An isoleucine lies exposed on a strand of the target, a bacterial YaeQ family protein, offering a nonpolar surface to an antibody Fv. A methionine and a tyrosine lie nearby, and beyond them runs a polar, acidic stretch.

Target sequence: MALSARICKAELNVIDMDRHYYQQHSLTLAQHPSETDERLMVRLLVFALQASESLTFTKGLSTDDEPDLWQKSLSDDIELWIELGLPSEKRLKKASGRSQQVIVYTYGSGSAEMWWKQMEAPLARFKNISVFHIDTETTEALSKLVQRNMDVQISLQDGEVTWDSGEKNLSFTPEKLR

Starting antibody: VH: QVQLVQSGAEVKKPGSSVKVSCKASGGTFSDYFVSWVRQAPGQGLEWMGWILPIQQMLNYAQKFQGRVIITADESSNTAYMELNSLKSEDTAVYYCAKDQRRPGPRGDKKTLPVETIWGQGTMVTVSS VL: DIVLTQTPLSLPVSLGDQASISCRSSQSLLTSKGINRLHWYLQKPGQSPKLLIYKASNRFSGVPDRFSGSGSGTDFTLKISRVEAEDLGVYFCSQNLSPFRITFGAGTKLELK

Modelled complex:
């Protein structure tokens, strides 16, 4: 019998003072059997960091043709393409050509550092790609908070992110690499 | 300039509830954070929670969760704080305060993320 | 919750004296962007609190230049270079590192000897 996705629900309260975005989101997160708790929580965190009325999760790990998150216009143009992890240059070239804006959120330690050393030069020619890194201390702390039902409050101010889930209160700033 | 005018003093019995109003005049506060802070006699300040009225978004301090209800009526420019199951230790001056988060969706002018405009305070006395 | 400890709790002065008030935080209030989320208020007798200093060192509009704030991380100081009669009252530090867990110091009463 094939393993099914784990279903997590999150009530997310976004208070983004930098973008003036204030919204409650009721989210259903399908965790693919190959998706780690760390990646699931990075996916939730990045949703909050880039939240809009039209930002959505995609089929993610189930397909090669979609990002992890995207925002589309009403005419189906891709306004924002968000990659999590360590995507290839080929994948990012394709995303850059298909989208108005591409954002990469890397996480992890040594692999992410090596990836950036390799990618910094090749990505320099793409004007619509931004790259951020989420430190290991943050992603490890978040991975321990995974539950079937999560209530999360998150604020952004002056680039500082505060995550509050009642048990845990984290403050950090994603590092902008590009 | 916006001013915050609060309802008058109240004397309450233990176990009852109080609802304090905070009306903005000279402007609107619907797209600003409105906080409630109390001060027991001779004591320091204690944050109770805030509301962002335009989004009806709320946050309550853990100590008051389940006893406090903060609301706002945009049409009357009035915020409210209701405290239930009153005890003698709830005797305090209750303040509303507004931060200067503006301009709204149109602008990107940096605001001060602190309470800069305070109401005059409302004394609530809880005694049998 | 972040605890703010003010010292002294009472500060007797003569008019014209320099005054110095300390606020110590149980954890750092310095963000990764170099911003200290520590603020100072004055509450005069019978009045509501009024903002003096925000983000550790920035004077709010209309606050005289005899007030200055300094410090970073866990240790902060408010100084008054020459105390005037209108400066008497209770000074509070406040932190809002997170908008979800706002706290205040116990206050420092500035009073005449």
């Amino acid at each position: 019998m094939a393993l099914s996705a784990r279903i997590c629900k999150a009530e997310l309260n976004v208070i983004d003072m930098d973008r003036h975005y204030y919204q409650q989101h009721s989210l259903t997160l399908a965790q693919h059997p190959s998706e780690t708790d760390e990646r699931l929580m990075v996916r939730l965190l990045v949703f909050a960091l880039q939240a809009s009325e039209s930002l959505t999760f995609t089929k993610g790990l189930s397909t090669d043709d979609e990002p992890d998150l995207w925002q589309k216009s009403l005419s189906d143009d891709i306004e924002l393409w968000i990659e999590l992890g360590l995507p290839s240059e080929k994948r990012l070239k394709k995303a850059s050509g298909r989208s108005q804006q591409v954002i990469v959120y890397t996480y992890g330690s040594g692999s992410a550092e090596m990836w950036w050393k390799q990618m910094e030069a090749p990505l320099a020619r793409f004007k619509n790609i931004s790259v951020f890194h989420i430190d290991t201390e943050t992603t490890e702390a978040l991975s321990k908070l995974v539950q079937r039902n999560m209530d999360v409050q998150i604020s952004l101010q002056d680039g500082e992110v505060t995550w509050d889930s009642g048990e845990k209160n984290l403050s950090f700033t994603p590092e902008k690499l590009r | 300039q916006v001013q915050l005018v609060q309802s008058g003093a109240e004397v309450k019995k233990p176990g009852s509830s109080v609802k304090v109003s905070c009306k903005a005049s000279g402007g609107t506060f619907s797209d600003y954070f409105v906080s409630w802070v109390r001060q027991a006699p001779g004591q320091g300040l204690e944050w109770m929670g805030w509301i962002l009225p335009i989004q009806q978004m709320l946050n309550y301090a853990q100590k008051f969760q389940g006893r406090v209800i903060i609301t706002a009526d945009e049409s009357s420019n009035t915020a409210y704080m209701e405290l239930n199951s009153l005890k003698s230790e709830d005797t305090a001056v209750y303040y509303c305060a507004k931060d200067q988060r503006r301009p709204g969706p149109r602008g990107d002018k940096k605001t001060l993320p602190v309470e800069t405009i305070w109401g005059q305070g409302t004394m609530v006395t809880v005694s049998s | 919750d972040i605890v703010l400890t003010q010292t002294p709790l009472s500060l007797p002065v003569s008019l014209g004296d320099q005054a110095s008030i300390s606020c110590r935080s149980s954890q750092s209030l310095l963000t990764s962007k170099g911003i200290n989320r520590l603020h100072w208020y004055l509450q005069k007798p019978g009045q509501s609190p009024k903002l003096l200093i925000y983000k550790a060192s920035n004077r709010f509009s209309g606050v005289p230049d005899r007030f200055s704030g300094s410090g970073s991380g866990t240790d902060f100081t408010l100084k008054i270079s020459r105390v005037e009669a209108e400066d008497l009252g209770v000074y509070f530090c406040s932190q809002n590192l997170s908008p979800f867990r706002i706290t205040f110091g116990a206050g420092t009463k500035l009073e005449l000897k």

The structures and binding effects described here are inferred by computation, not observed in experiments. Numbering is sequential along each chain, and residues without a heavy-chain or light-chain label belong to the target, whose exposed isoleucine is Ile15. Each mutant is made from and compared with the template, the best design so far.

## Mutant 1: heavy-chain F33Y

F33Y adds a hydroxyl to heavy-chain Phe33, a CDR-H1 residue resting against Ile15 and Tyr22. Predicted binding is much weaker, and the change is dropped. The mutant cannot be placed reliably on the target, so the cause is uncertain, though burying a hydroxyl in nonpolar surroundings may be costly.

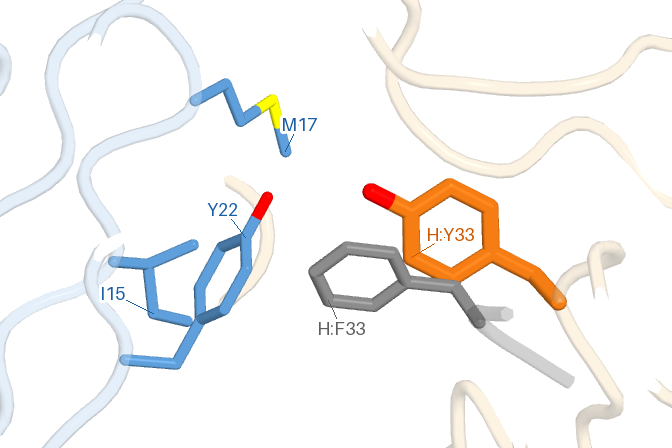
Heavy-chain F33Y beside Ile15, Met17 and Tyr22, with the old side chain gray, the new one orange and target residues blue. In every panel, a dashed line is a polar contact in that particular model; the text goes by what most predictions agree on, which may be fewer bonds.

## Mutant 2: light-chain P99I

In CDR-L3, P99I replaces light-chain Pro99, which touches Met17 and Ser155. Predicted binding is improved, and this mutant becomes the template. The isoleucine keeps both contacts and also reaches Ile15, so it probably covers the nonpolar patch more fully. Elsewhere, light-chain Ser98 gains a hydrogen bond to Asn169, while light-chain Ser32 loses its backbone hydrogen bond to Glu160.

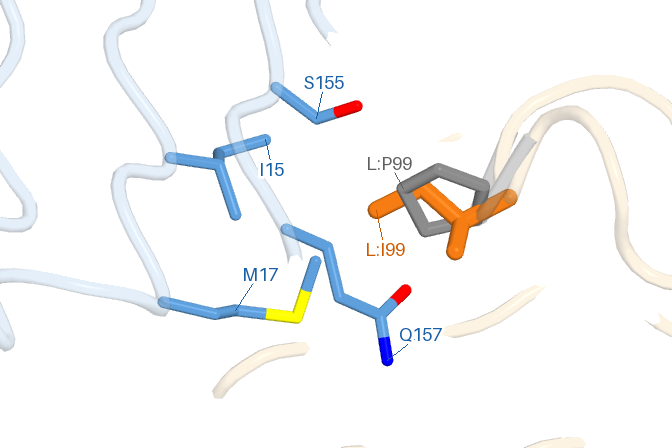
Light-chain P99I with Ile15, Met17, Ser155 and Gln157.

## Mutant 3: heavy-chain F33W and Q55M, light-chain I99V

In the template, heavy-chain Phe33 touches Ile15 and Met17, heavy-chain Gln55 lies against Tyr22 and hydrogen-bonds to its backbone, and light-chain Ile99 meets Ile15, Met17 and Ser155. With F33W, Q55M and I99V together, predicted binding is greatly reduced, and none is kept. No dependable model of the complex emerges. Tryptophan may crowd the patch, but no single change can be blamed.

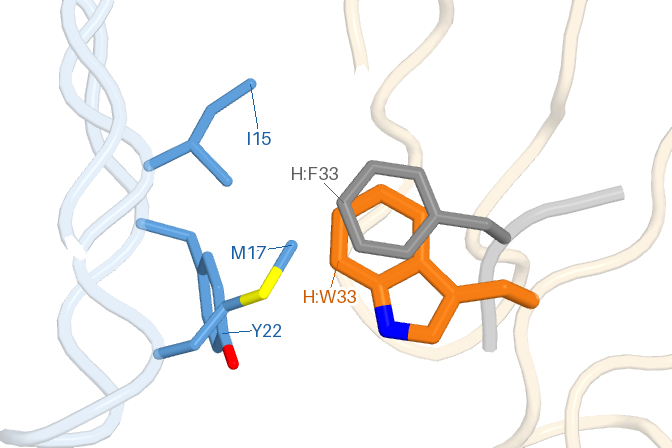
Heavy-chain F33W with Ile15, Met17 and Tyr22.

## Mutant 4: heavy-chain M57L

Heavy-chain Met57, in CDR-H2, spans Ile15, Tyr22, Gln23 and Gln24, and M57L gives it a branched side chain. Predicted binding is weaker, so methionine stays. Leucine loses Ile15 while holding the other contacts, which suggests that bridging these strands takes a longer, more flexible chain.

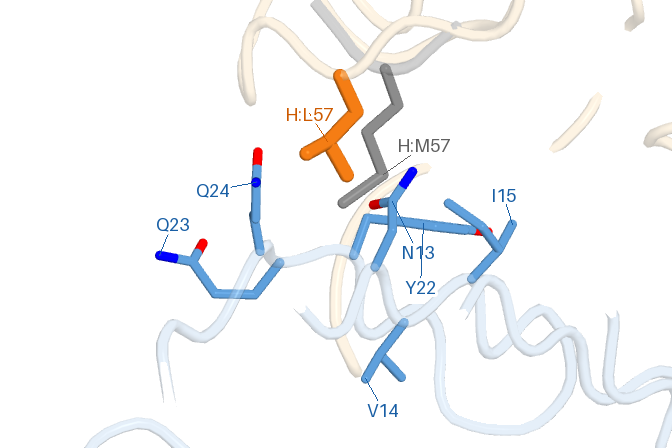
Heavy-chain M57L among Asn13, Ile15, Tyr22, Gln23 and Gln24.

## Mutant 5: light-chain F100L

F100L removes the ring of light-chain Phe100, which lies across Ile15, Gln153, Ile154, Ser155, Thr162 and Asp164. The change reduces predicted binding and is set aside. Leucine no longer reaches Ile15 or Asp164, and hydrogen bonds from heavy-chain Asn59 to Gln153 and light-chain Ser32 to Glu160 disappear. A broad, flat ring seems better suited to this face of the strands.

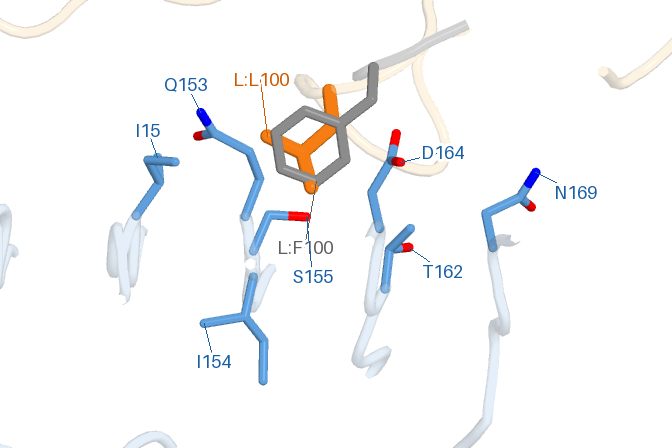
Light-chain F100L over Ile15, Gln153, Ile154, Ser155, Thr162 and Asp164.

## Mutant 6: light-chain K33R

Light-chain Lys33, in CDR-L1, touches Gly159 and Thr173, and K33R preserves its positive charge. Predicted binding is stronger, making this the new template. Arginine touches only Thr173 and forms no salt bridge. Heavy-chain Gln55 gains a backbone hydrogen bond to Gln24, while light-chain Arg37 loses a hydrogen bond to Gln157. These contacts do not clearly explain the gain.

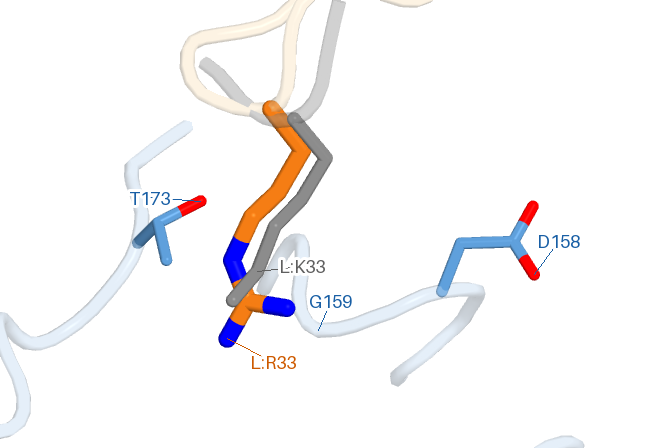
Light-chain K33R near Asp158, Gly159 and Thr173.

## Mutant 7: light-chain T31S

T31S takes a methyl group from light-chain Thr31, which leans on Glu160. Predicted binding is essentially unchanged, and the template keeps threonine. Serine hydrogen-bonds to Glu160 and heavy-chain Lys110 gains a salt bridge with Asp158, but light-chain Arg37 loses its bond to the Gln157 backbone. Such gains and losses may cancel.

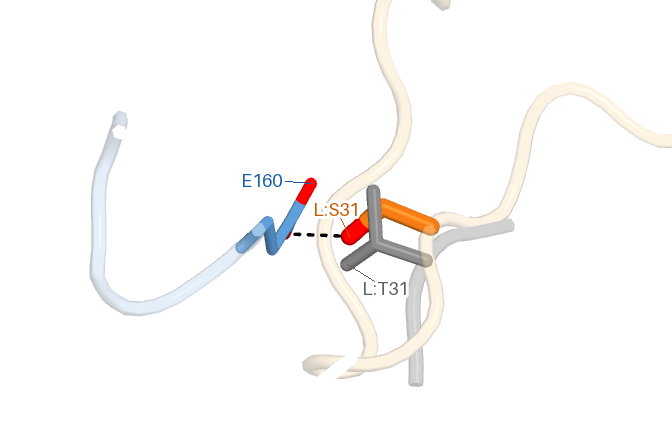
Light-chain T31S next to Glu160.

## Mutant 8: light-chain S32D, F100L and R101K

Light-chain Ser32 hydrogen-bonds to Glu160 and Thr173, and light-chain Phe100 covers the strands beside Ile15. Light-chain Arg101 forms a salt bridge with Asp164, bonds to the Gly166 backbone and touches Asn169. Combining S32D, F100L and R101K makes predicted binding far weaker, and the template stands. The model gives no trustworthy arrangement to inspect. F100L is already unfavorable alone; repulsion between aspartate and Glu160, or lysine's more limited hydrogen bonding, could add to the cost.

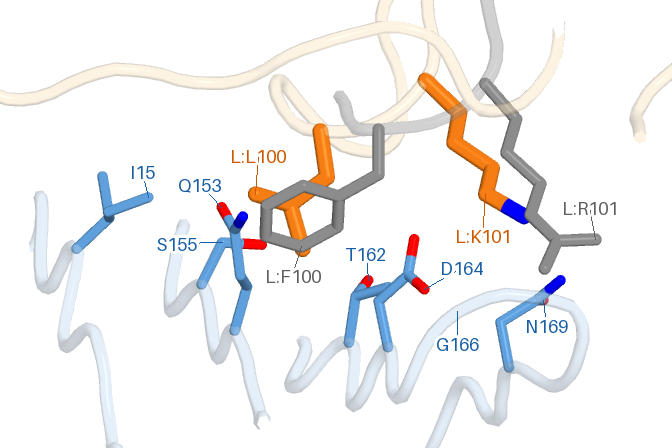
Light-chain F100L and R101K with Ile15, Gln153, Asp164, Gly166 and Asn169.

## Mutant 9: light-chain S98N

S98N enlarges light-chain Ser98, the CDR-L3 hydrogen-bond partner of Asn169. Predicted binding is reduced, so serine remains. Asparagine instead touches Thr162 and bonds to Asp164, while heavy-chain contacts with Met17 and Gln24 are lost. The larger side chain may shift the antibody at the heavy chain's expense.

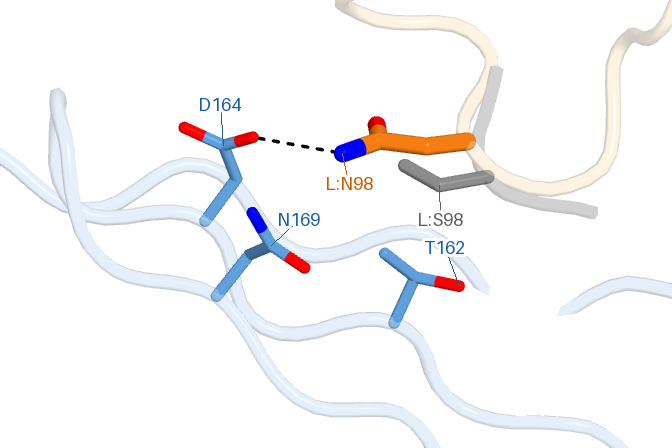
Light-chain S98N with Thr162, Asp164 and Asn169.

## Mutant 10: heavy-chain L52R, I54V and L58V

L52R, I54V and L58V all fall in CDR-H2. Heavy-chain Leu52 rests on Tyr22, whereas heavy-chain Ile54 and Leu58 only graze Tyr22 and Gln153, respectively. Predicted binding is stronger, and all three changes enter the template.

Arginine keeps the Tyr22 contact, and neither valine engages the target appreciably. Heavy-chain Gln62, in the framework, gains a hydrogen bond to Glu167, while contacts with Gln24 and the bond from light-chain Ser98 to Asn169 are lost. Arginine's flat, charged end may suit the tyrosine ring, but its contribution cannot be separated from those of the valines.

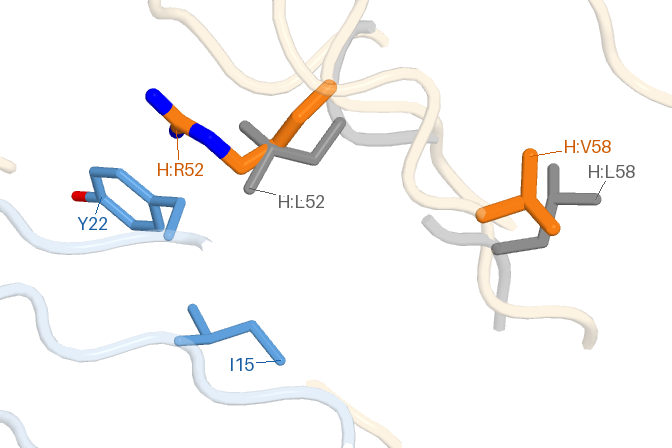
Heavy-chain L52R and L58V with Ile15 and Tyr22.

## Mutant 11: heavy-chain R52V

R52V puts a short, branched side chain in place of heavy-chain Arg52, which lies against Tyr22. Predicted binding is sharply reduced, and arginine is retained. Valine scarcely reaches Tyr22, and the bond from heavy-chain Gln62 to Glu167 is gone. Since leucine and arginine both meet the ring, side-chain length probably matters here.

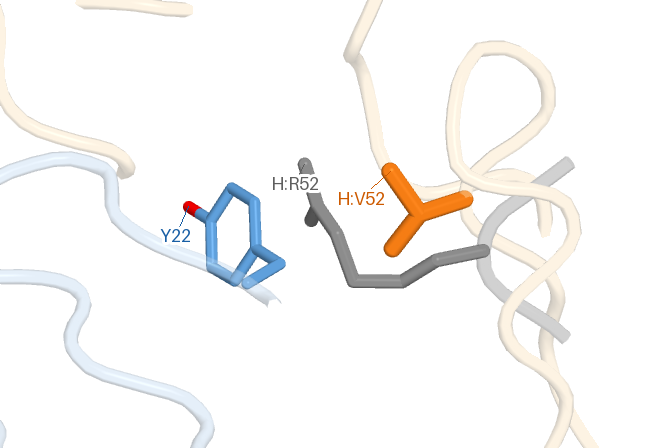
Heavy-chain R52V beside Tyr22.

## Mutant 12: heavy-chain R52V and Q55A, light-chain S32T

R52V and Q55A shorten two heavy-chain neighbors of Tyr22, while S32T adds a methyl to light-chain Ser32, the partner of Glu160 and Thr173. Predicted binding is weaker, leaving the template as it is. Valine and alanine both touch Tyr22, and threonine keeps both hydrogen bonds. Heavy-chain Phe33 gains contact with Tyr22 as heavy-chain Met57 loses it. This repacking may be why the loss is smaller than with R52V alone.

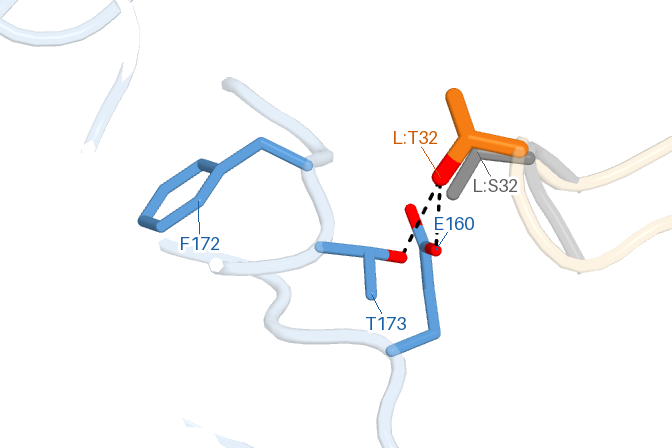
Light-chain S32T with Glu160, Phe172 and Thr173.

## Mutant 13: heavy-chain R52V, light-chain S32T and S98N

Here heavy-chain R52V, at Tyr22, and light-chain S32T, at Glu160 and Thr173, are joined by S98N at light-chain Ser98, which now only brushes Thr162 and Asp164. Predicted binding is much weaker, and the changes are discarded. Threonine keeps its hydrogen bonds and asparagine bonds to Asp164, but heavy-chain contacts with Met17, Gln157 and Glu167 are lost. The outcome fits the separate costs of R52V and S98N. Valine still touches Tyr22, so contact alone appears insufficient there.

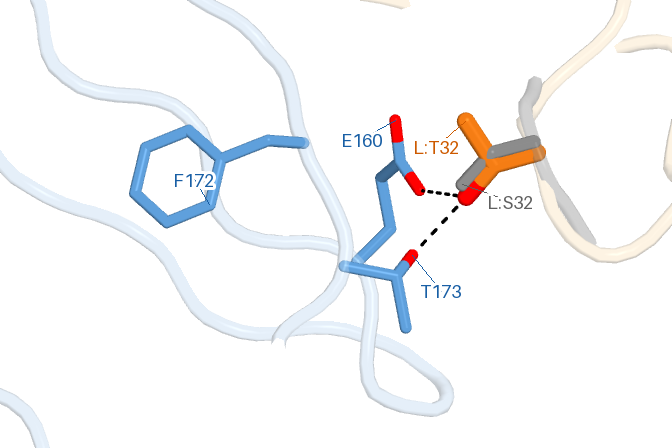
Light-chain S32T near Glu160, Phe172 and Thr173.

## Mutant 14: light-chain S32T

S32T now stands alone at light-chain Ser32, which hydrogen-bonds to Glu160 and Thr173. Predicted binding is about the same, and the template keeps serine. Threonine's hydroxyl preserves both bonds, although heavy-chain Gln62 loses its bond to Glu167. The losses in the two preceding mutants therefore probably come from their other changes.

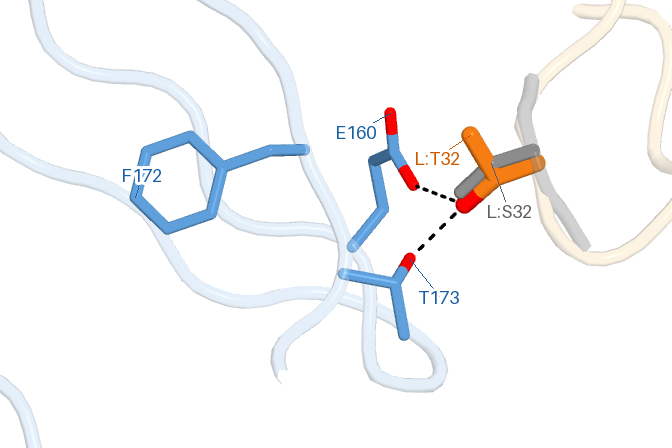
Light-chain S32T alongside Glu160, Phe172 and Thr173.

## The resulting design

Mutant 10 is the best design overall, carrying heavy-chain L52R, I54V and L58V with light-chain K33R and P99I. Its predicted binding is much stronger than that of the starting antibody, and its interface is modelled with confidence.

Final antibody: VH: QVQLVQSGAEVKKPGSSVKVSCKASGGTFSDYFVSWVRQAPGQGLEWMGWIRPVQQMVNYAQKFQGRVIITADESSNTAYMELNSLKSEDTAVYYCAKDQRRPGPRGDKKTLPVETIWGQGTMVTVSS VL: DIVLTQTPLSLPVSLGDQASISCRSSQSLLTSRGINRLHWYLQKPGQSPKLLIYKASNRFSGVPDRFSGSGSGTDFTLKISRVEAEDLGVYFCSQNLSIFRITFGAGTKLELK

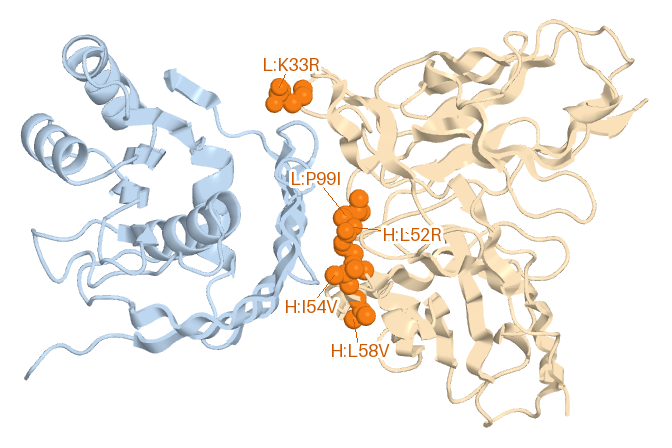
The final complex, with the target pale blue, the antibody pale orange and side chains that differ from the start as orange spheres.

## What the target asks of a binder

The predictions favor close nonpolar cover of Ile15 and its neighbors: phenylalanine at heavy-chain 33 and light-chain 100, flexible methionine at heavy-chain 57 and isoleucine at light-chain 99, alongside the unvaried heavy-chain Trp50. At Tyr22 they favor a long side chain from heavy-chain 52, arginine in the best design.

Along the acidic stretch, serine and threonine serve about equally at light-chain 31 and 32, and arginine is preferred to lysine at light-chain 33. Light-chain Lys55 and Arg101 supply modelled salt bridges to Asp158 and Asp164, though neither is tested alone.

The predictions disfavor tyrosine at heavy-chain 33, valine at heavy-chain 52, leucine at heavy-chain 57 or light-chain 100, and asparagine at light-chain 98. On this surface, a new polar contact seems a poor trade for lost packing around Ile15, Met17 and Tyr22.